# Fitting a nanobody to a carrier domain, one mutation at a time

The surface this nanobody covered ran across several helices and their neighboring loops. It was rich in aspartate and glutamate, with leucines, alanines and aromatic rings set among the acids. It belonged to a carrier domain-containing protein from Actinomycetes. Every structure and binding effect described here was predicted by computer, and none was measured in an experiment.

The target: MTAGSGLPEQSEIELWLLGRLAFYLQCSEDDIDPGAPLAEMGMDSVYAVTLAGDIEDAYSLEVDPTLAWDYPTARAIAGFLHGNLTAAAVEDVR

The starting nanobody: DVQLVESGGGLVHPGGSLRLSCAASGRTKGIHSMGWFRQAPGKDREFVAAILRIGGITYYADSVQGRFTISRDNDKNSVYLQMNSLKPEDTAVYYCAAKKLRLGLDSGTSQRYWGRGTQVTVSS

A model of the two together, with the target as the first chain:
Amino acid sequence: MTAGSGLPEQSEIELWLLGRLAFYLQCSEDDIDPGAPLAEMGMDSVYAVTLAGDIEDAYSLEVDPTLAWDYPTARAIAGFLHGNLTAAAVEDVR
Amino acid sequence: DVQLVESGGGLVHPGGSLRLSCAASGRTKGIHSMGWFRQAPGKDREFVAAILRIGGITYYADSVQGRFTISRDNDKNSVYLQMNSLKPEDTAVYYCAAKKLRLGLDSGTSQRYWGRGTQVTVSS
Repeated sequence: MTAGSGLPEQSEIELWLLGRLAFYLQCSEDDIDPGAPLAEMGMDSVYAVTLAGDIEDAYSLEVDPTLAWDYPTARAIAGFLHGNLTAAAVEDVR
Repeated sequence: DVQLVESGGGLVHPGGSLRLSCAASGRTKGIHSMGWFRQAPGKDREFVAAILRIGGITYYADSVQGRFTISRDNDKNSVYLQMNSLKPEDTAVYYCAAKKLRLGLDSGTSQRYWGRGTQVTVSS
């Protein structure tokens, strides 16, 4: 639980991402280094599109399917998501 | 791309209640938040309340905290504003708003959509 109650912390987003990657790659979350490039773990363009769709559904937003090109690790994606979710929440009351 | 239709406005005595509804249609996938703003004659539009789809987080302007409650339905395309203990200063046109958040190649962007508004008048 966070100060924003329903807003996820970056670590929570990262863990969620590791769960999705573990599912796609049929491995344990413990086997996935959040700092490792996704392409080096066997992620391909089909999984990148699938991940984008899963992010859209979980976080109620639109995601460019090329996200993994700009943010090639689970940690980088989590940081980008967290930053944008936090900024959007501040913008909502202005 | 997103159309918002408000309903439920009207005339009510001080201390009374009204429930506003807003339905979103069109390309509603990606709506991140929905909420209400209001504009009284001669004043700037001001924030009233918002609800995020993620976690159901709600925000309220100080002037309505404790009297107004924002909620959403399970399909997340409709929001409601329960307005209790209404005061004459609550008189305004109430606008539904929705915001989409799109995460692109190098940054996120947002687009806000507005309904046509519904009049709320609190008077003796």

Residues were numbered sequentially along each chain, without an antibody numbering scheme. Each variant added one mutation to the best design so far, called the reference, and was compared with it.

## p.Asp106Gly

Binder Asp106, in CDR3 (the third binding loop), only brushed target Asp70, Tyr71 and Phe80. The binder bearing p.Asp106Gly was predicted to outperform the starting design and became the reference.

The backbones of binder Gly106 and Leu105 both gained hydrogen bonds to target Asp70. Removing one of two neighboring negative charges probably let the loop settle closer.

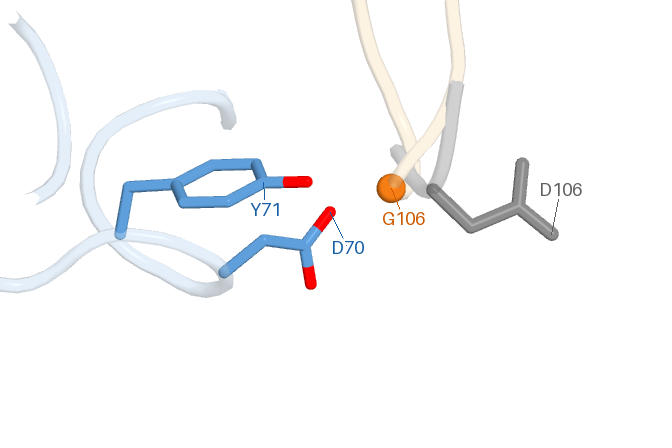
The p.Asp106Gly site, with the old side chain in gray, the new residue in orange, and target Asp70 and Tyr71 in blue. In every panel, a dashed line is a polar contact in that particular model; the description keeps to bonds found in a majority of the models.

## p.His32Phe

In CDR1, binder His32 hydrogen-bonded to the backbone of target Ser60. Following p.His32Phe, the target was expected to be bound better, and the mutation was kept.

The phenyl ring rested against target Leu85, Ala88 and Ala89. Covering this nonpolar patch was apparently worth more than the hydrogen bond.

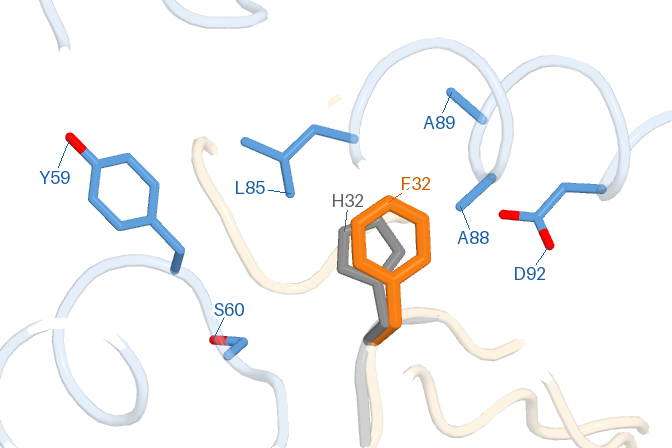
The p.His32Phe site with target Ser60, Leu85, Ala88 and Ala89.

## p.Gly30Arg

Binder Gly30, also in CDR1, made glancing contact with target Ser60, Leu61 and Glu62. Given p.Gly30Arg, the binder was predicted to bind about the same, so the reference stood.

Arginine packed against target Glu56, Leu61 and Glu62 and formed salt bridges with Glu56 and Asp57. Binder Lys29 lost its own bridge to Glu56, however, so the gains may have been offset.

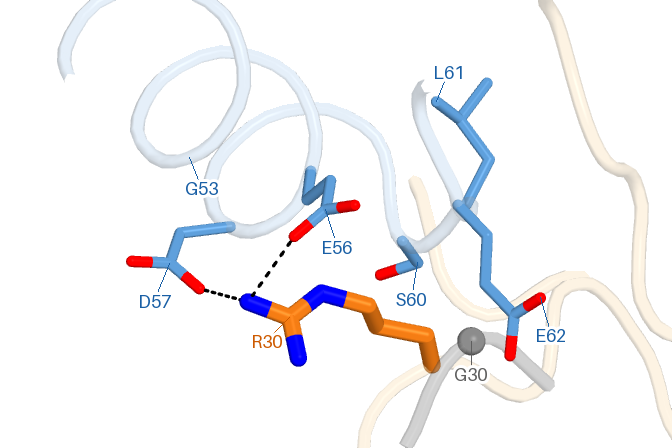
The p.Gly30Arg site with target Glu56, Asp57, Leu61 and Glu62.

## p.Leu105Gly

Binder Leu105 in CDR3 grazed target Asp64, Thr66 and Asp70. My read on the prediction for p.Leu105Gly was probably no real difference in affinity, and leucine stayed.

Glycine remained in light contact with target Thr66 and Asp70. The leucine side chain seemed to contribute little on this polar stretch.

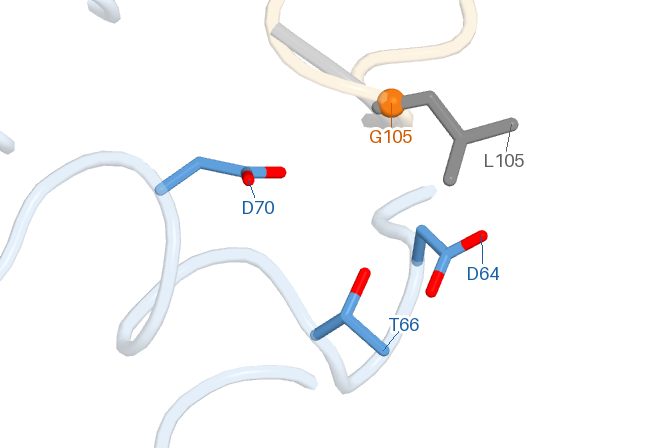
The p.Leu105Gly site with target Asp64, Thr66 and Asp70.

## p.Leu101Glu

Binder Leu101 in CDR3 lay against target Leu61 and Ala88, its backbone hydrogen-bonded to that of Glu62. The variant carrying p.Leu101Glu underperformed the reference in the model and was dropped.

Glutamate kept those contacts but brought a negative charge close to target Glu91. Repulsion, along with the cost of placing a charge against nonpolar neighbors, was the likely cause.

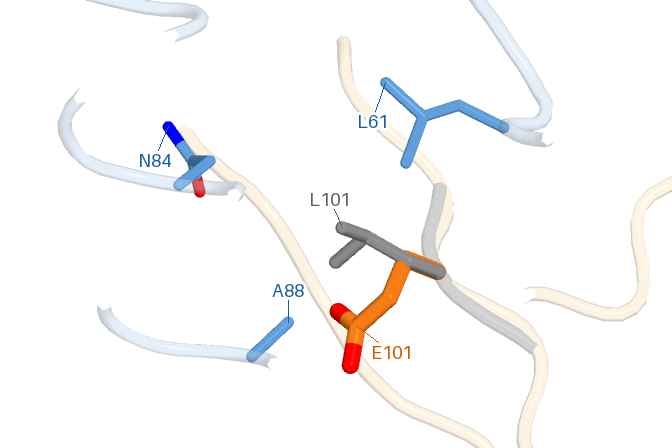
The p.Leu101Glu site with target Leu61, Asn84 and Ala88.

## p.Ser110Thr

Farther along CDR3, binder Ser110 hydrogen-bonded to target Glu91. After p.Ser110Thr, predicted binding improved, and this variant became the reference.

Threonine itself only skimmed target Ala88 and Glu91. Binder Leu101 gained packing against target Leu85, while some contacts elsewhere disappeared. These shifts did not clearly explain the gain.

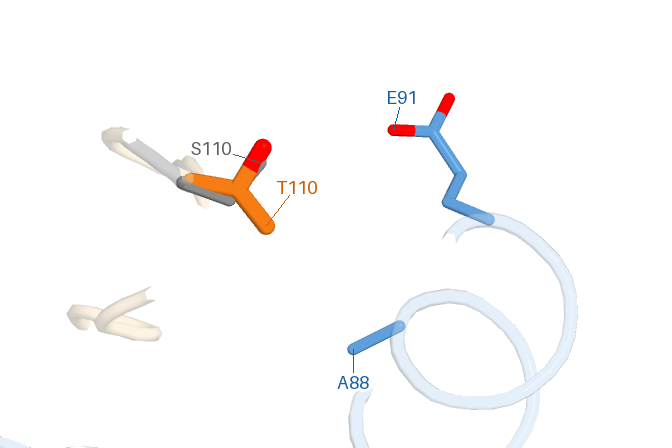
The p.Ser110Thr site with target Ala88 and Glu91.

## p.Leu103Arg

Binder Leu103 in CDR3 nestled among target Leu61, Phe80, Leu81 and Asn84, with backbone-to-backbone hydrogen bonds to Glu62 and Asp64. With p.Leu103Arg, the binder was expected to bind far worse, and leucine was retained.

The model could no longer place the nanobody reliably. A long, charged side chain was presumably a poor match for this largely hydrophobic pocket.

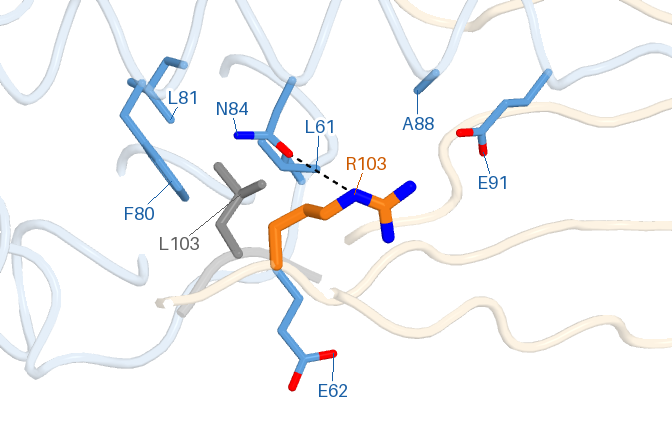
The p.Leu103Arg site with target Leu61, Phe80, Leu81 and Asn84.

## p.Leu103Phe

The mutation p.Leu103Phe replaced the same leucine, beside target Leu61, Phe80 and Leu81, with an aromatic residue. I read the prediction as a probable large loss in affinity, and the reference was unchanged.

No dependable binding arrangement emerged. Because phenylalanine is also hydrophobic, the result suggested that size and shape mattered here too.

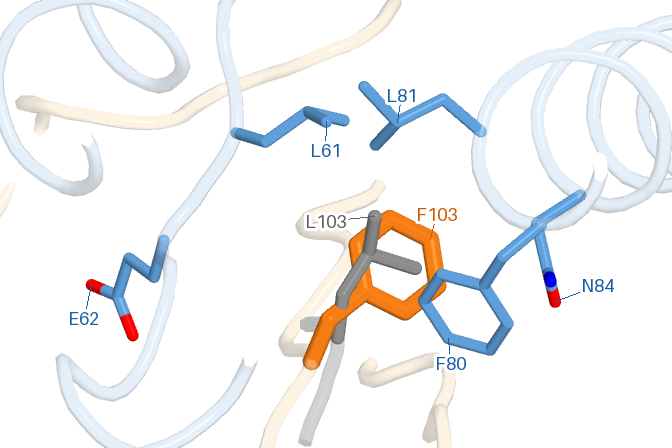
The p.Leu103Phe site with target Leu61, Phe80, Leu81 and Asn84.

## p.Ser33Ile

Binder Ser33 in CDR1 made a hydrogen bond to target Asp92. The binder bearing p.Ser33Ile fell far below the reference in predicted binding and was set aside.

Isoleucine found no stable target contact. Binder Phe47 also lost its packing against target Asp92, and binder Arg112 its hydrogen bond to the target's Glu91 backbone. The bulkier side chain may have displaced this end of the target.

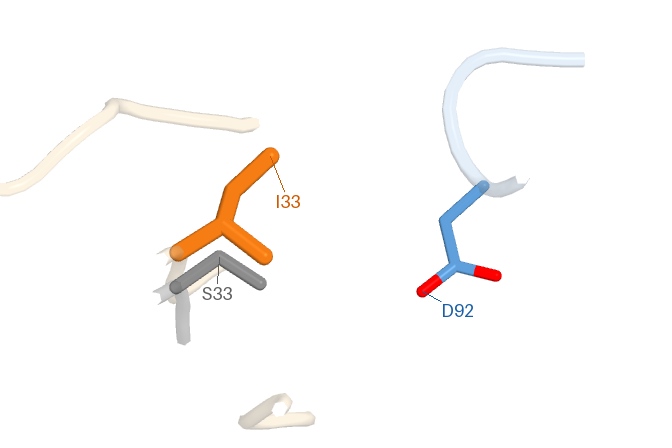
The p.Ser33Ile site with target Asp92.

## p.Thr110Leu

Binder Thr110 in CDR3 sat just within reach of target Ala88 and Glu91. Following p.Thr110Leu, the target was predicted to be bound less well, so threonine stayed.

Leucine packed against both residues, but binder Lys99 lost its hydrogen bond to the target's Ala88 backbone, and binder Leu103 its packing with target Leu81. Extra local contact seemed to come at the expense of the loop's overall fit.

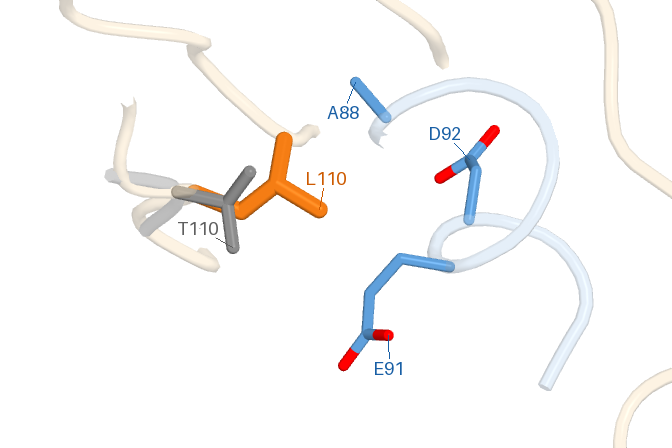
The p.Thr110Leu site with target Ala88, Glu91 and Asp92.

## p.Leu103Trp

The mutation p.Leu103Trp put the largest side chain where binder Leu103 met target Leu61, Phe80, Leu81 and Asn84. Given this change, the nanobody was computed to bind far worse, and it was not kept.

As with arginine and phenylalanine, its position on the target became uncertain. All three were larger than leucine, which pointed to a pocket with little spare room.

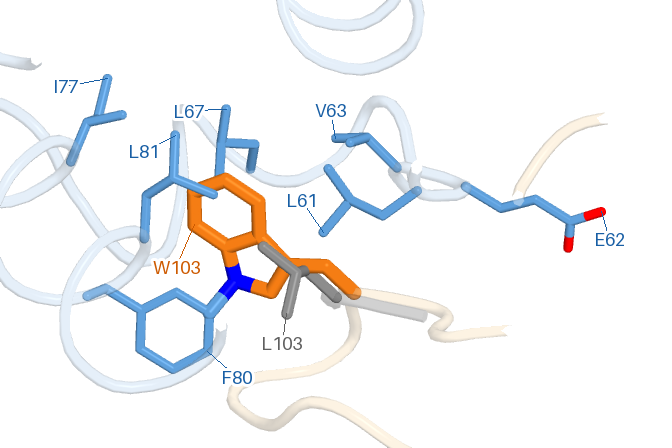
The p.Leu103Trp site with target Leu61, Val63, Leu67, Ile77, Phe80 and Leu81.

## p.Ser33Arg

With p.Ser33Arg, a positive charge replaced the binder serine that hydrogen-bonded to target Asp92. My read was a large drop in predicted affinity, and serine remained.

Arginine did form a salt bridge with Asp92, but binder Phe47 and Ile54 lost packing against target Asp92 and Leu85, respectively. Taken with the isoleucine result, this suggested that staying small mattered more than matching charge.

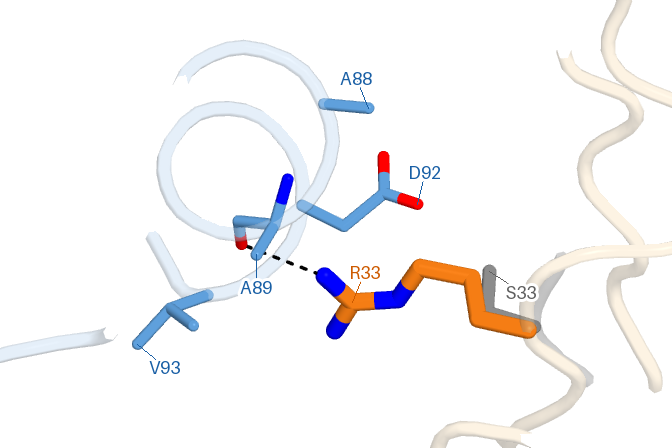
The p.Ser33Arg site with target Ala88, Ala89, Asp92 and Val93.

## p.Tyr59Trp

The binder's Tyr59, in CDR2, leaned on target Ala3 and Val93. The variant bearing p.Tyr59Trp was predicted to underperform the reference and was discarded.

Tryptophan packed against target Ala89 and Val93, and binder Leu52 gained contact with target Leu7. These contacts offered no obvious reason for the loss.

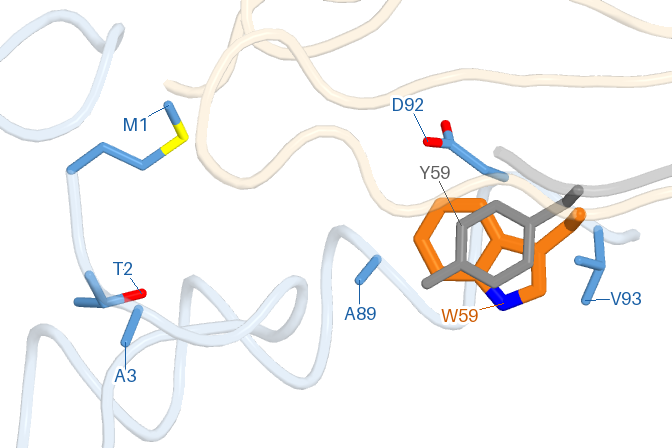
The p.Tyr59Trp site with target Ala3, Ala89 and Val93.

## p.Phe32Ala

Binder Phe32 in CDR1 covered target Leu85, Ala88 and Ala89. After p.Phe32Ala, modelled binding was far worse, so phenylalanine was retained.

The complex could not be predicted with confidence. A methyl group was probably too small to cover the patch. Given the earlier result for histidine, this position appeared to need both bulk and hydrophobicity.

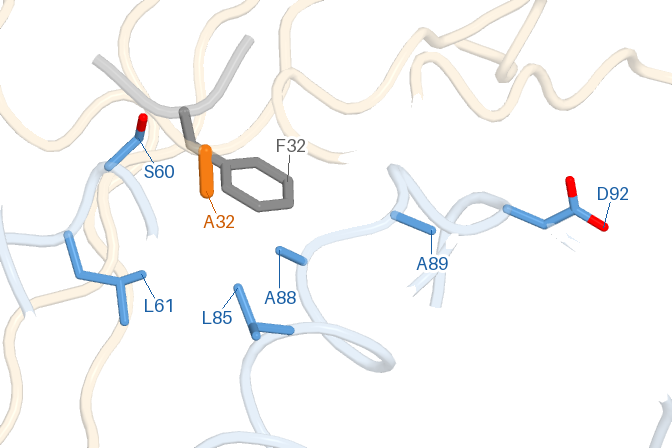
The p.Phe32Ala site with target Leu85, Ala88 and Ala89.

## p.Ser107Val

Binder Ser107 in CDR3 lightly touched target Tyr71 and Phe80. Given p.Ser107Val, the nanobody was expected to bind better, and it became the new reference.

Valine made only marginal contact with target Phe80, so the contacts left the gain unexplained. Its branched side chain might have steadied the loop.

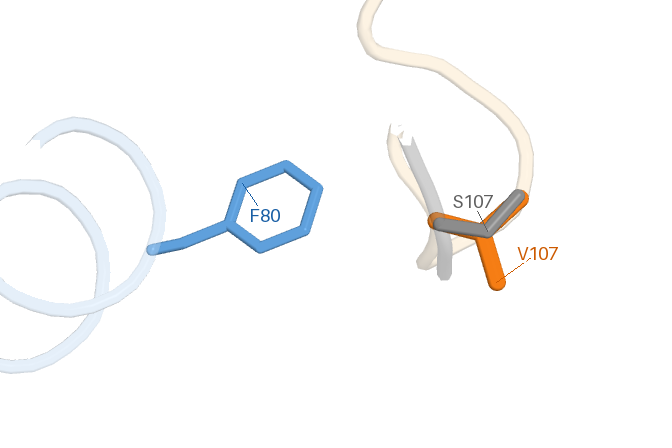
The p.Ser107Val site with target Phe80.

## p.Gly108Asp

Next door, binder Gly108 just reached target Phe80 and Asn84. I took the prediction for p.Gly108Asp to mean a probable large loss in affinity, and glycine stayed.

Aspartate pressed against Phe80, while binder Leu101, Gly106 and Thr110 lost contacts with target Leu85, Tyr71 and Glu91, respectively. Fitting a charged side chain against an aromatic ring likely disturbed much of CDR3.

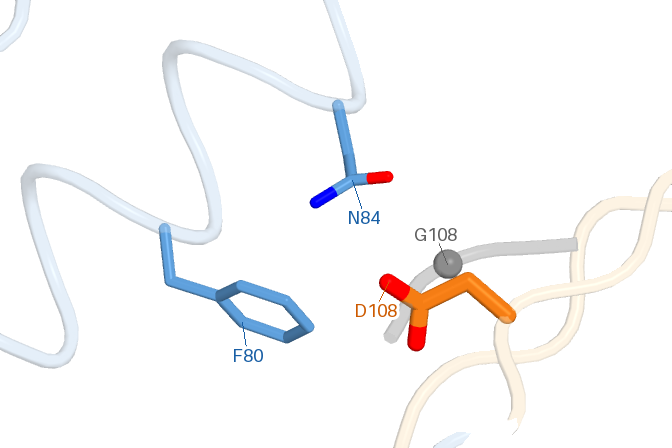
The p.Gly108Asp site with target Phe80 and Asn84.

## p.Gly106Glu

The backbone of binder Gly106 now hydrogen-bonded to target Asp70 and Tyr71. The binder carrying p.Gly106Glu performed far worse than the reference in the model and was dropped.

Glutamate kept the bond to Tyr71 but lost the one to Asp70. Like the original aspartate, it probably suffered from placing an acid beside the target's own.

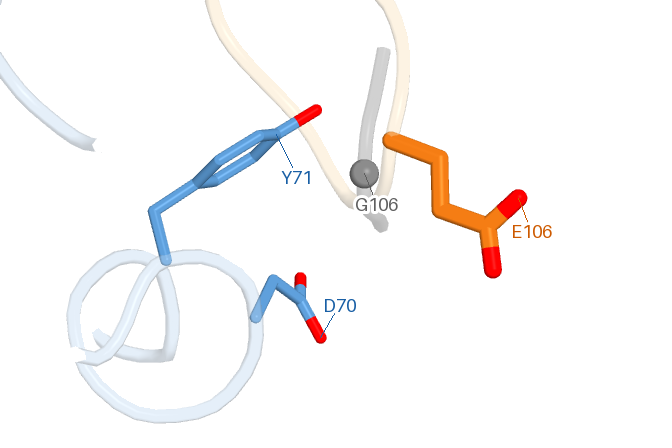
The p.Gly106Glu site with target Asp70 and Tyr71.

## p.Gly30Arg, revisited

Binder Gly30 still only brushed target Ser60, Leu61 and Glu62, but the reference had since acquired Thr110 and Val107. Following p.Gly30Arg on this background, the target was predicted to be bound better, and the mutation was carried forward.

Arginine made the same contacts as before, including salt bridges to target Glu56 and Asp57. Elsewhere, binder Phe37 and Tyr59 gained packing, and binder Arg112 bridged to target Glu91, although binder Lys29 lost its bridge to target Asp57 and binder Ser33 its bond to target Asp92. The different outcome may have reflected how the rest of the interface adjusted.

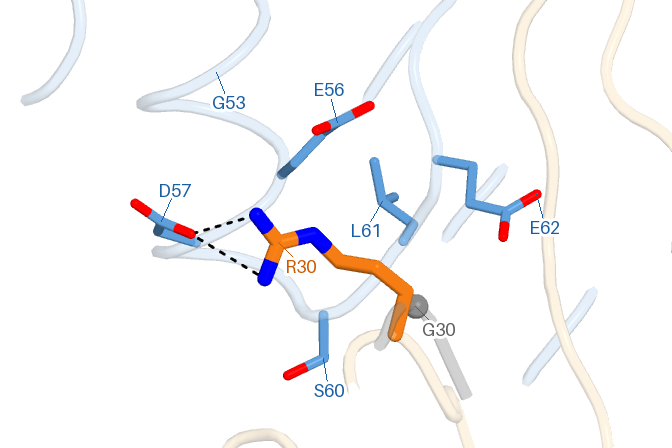
The p.Gly30Arg site with target Glu56, Asp57, Leu61 and Glu62.

## p.Arg30Asn

Binder Arg30 paired with target Glu56 and Asp57 and lay along Leu61 and Glu62. With p.Arg30Asn, the nanobody was expected to bind about as well, so arginine remained.

Asparagine kept the packing against Leu61 and Glu62, and binder Lys29 regained its bridge to target Asp57. The neighboring lysine may have compensated for the missing charge.

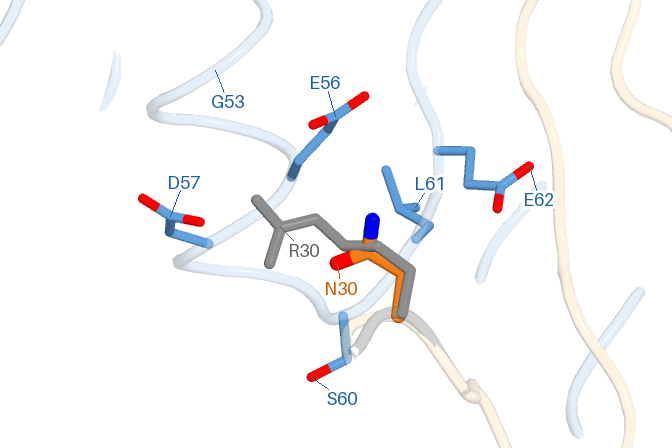
The p.Arg30Asn site with target Glu56, Asp57, Leu61 and Glu62.

## What this target wanted from a binder

The best design overall carried p.Gly30Arg + p.His32Phe + p.Asp106Gly + p.Ser107Val + p.Ser110Thr. It was predicted to bind far better than the starting nanobody, with a confidently modelled interface.

Its sequence: DVQLVESGGGLVHPGGSLRLSCAASGRTKRIFSMGWFRQAPGKDREFVAAILRIGGITYYADSVQGRFTISRDNDKNSVYLQMNSLKPEDTAVYYCAAKKLRLGLGVGTTQRYWGRGTQVTVSS

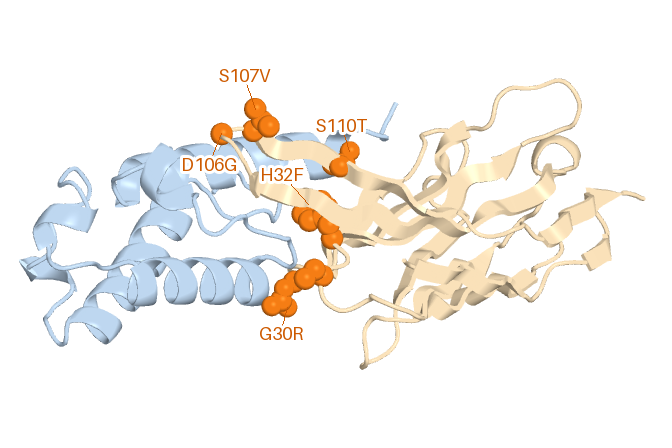
The whole final complex, with the target in pale blue, the binder in pale orange, and side chains that differ from the start as orange spheres.

The predictions favored a hydrophobic center built from binder Phe32, Leu101 and Leu103, covering target Leu61, Phe80, Leu81, Leu85, Ala88 and Ala89. Backbone hydrogen bonds tied the two binder leucines to target Glu62 and Asp64. Around that center, binder Arg30, Lys99, Lys100, Arg102 and Arg112 met the target's acids, though asparagine served about as well at position 30.

Elsewhere on the binder, the predictions preferred compact residues: serine at 33, glycine at 106 and 108, valine at 107 and threonine at 110. Position 105 tolerated losing its side chain. They argued against acids at 101, 106 or 108, larger side chains at 33 or 103, leucine at 110, tryptophan at 59, and removing the ring at 32.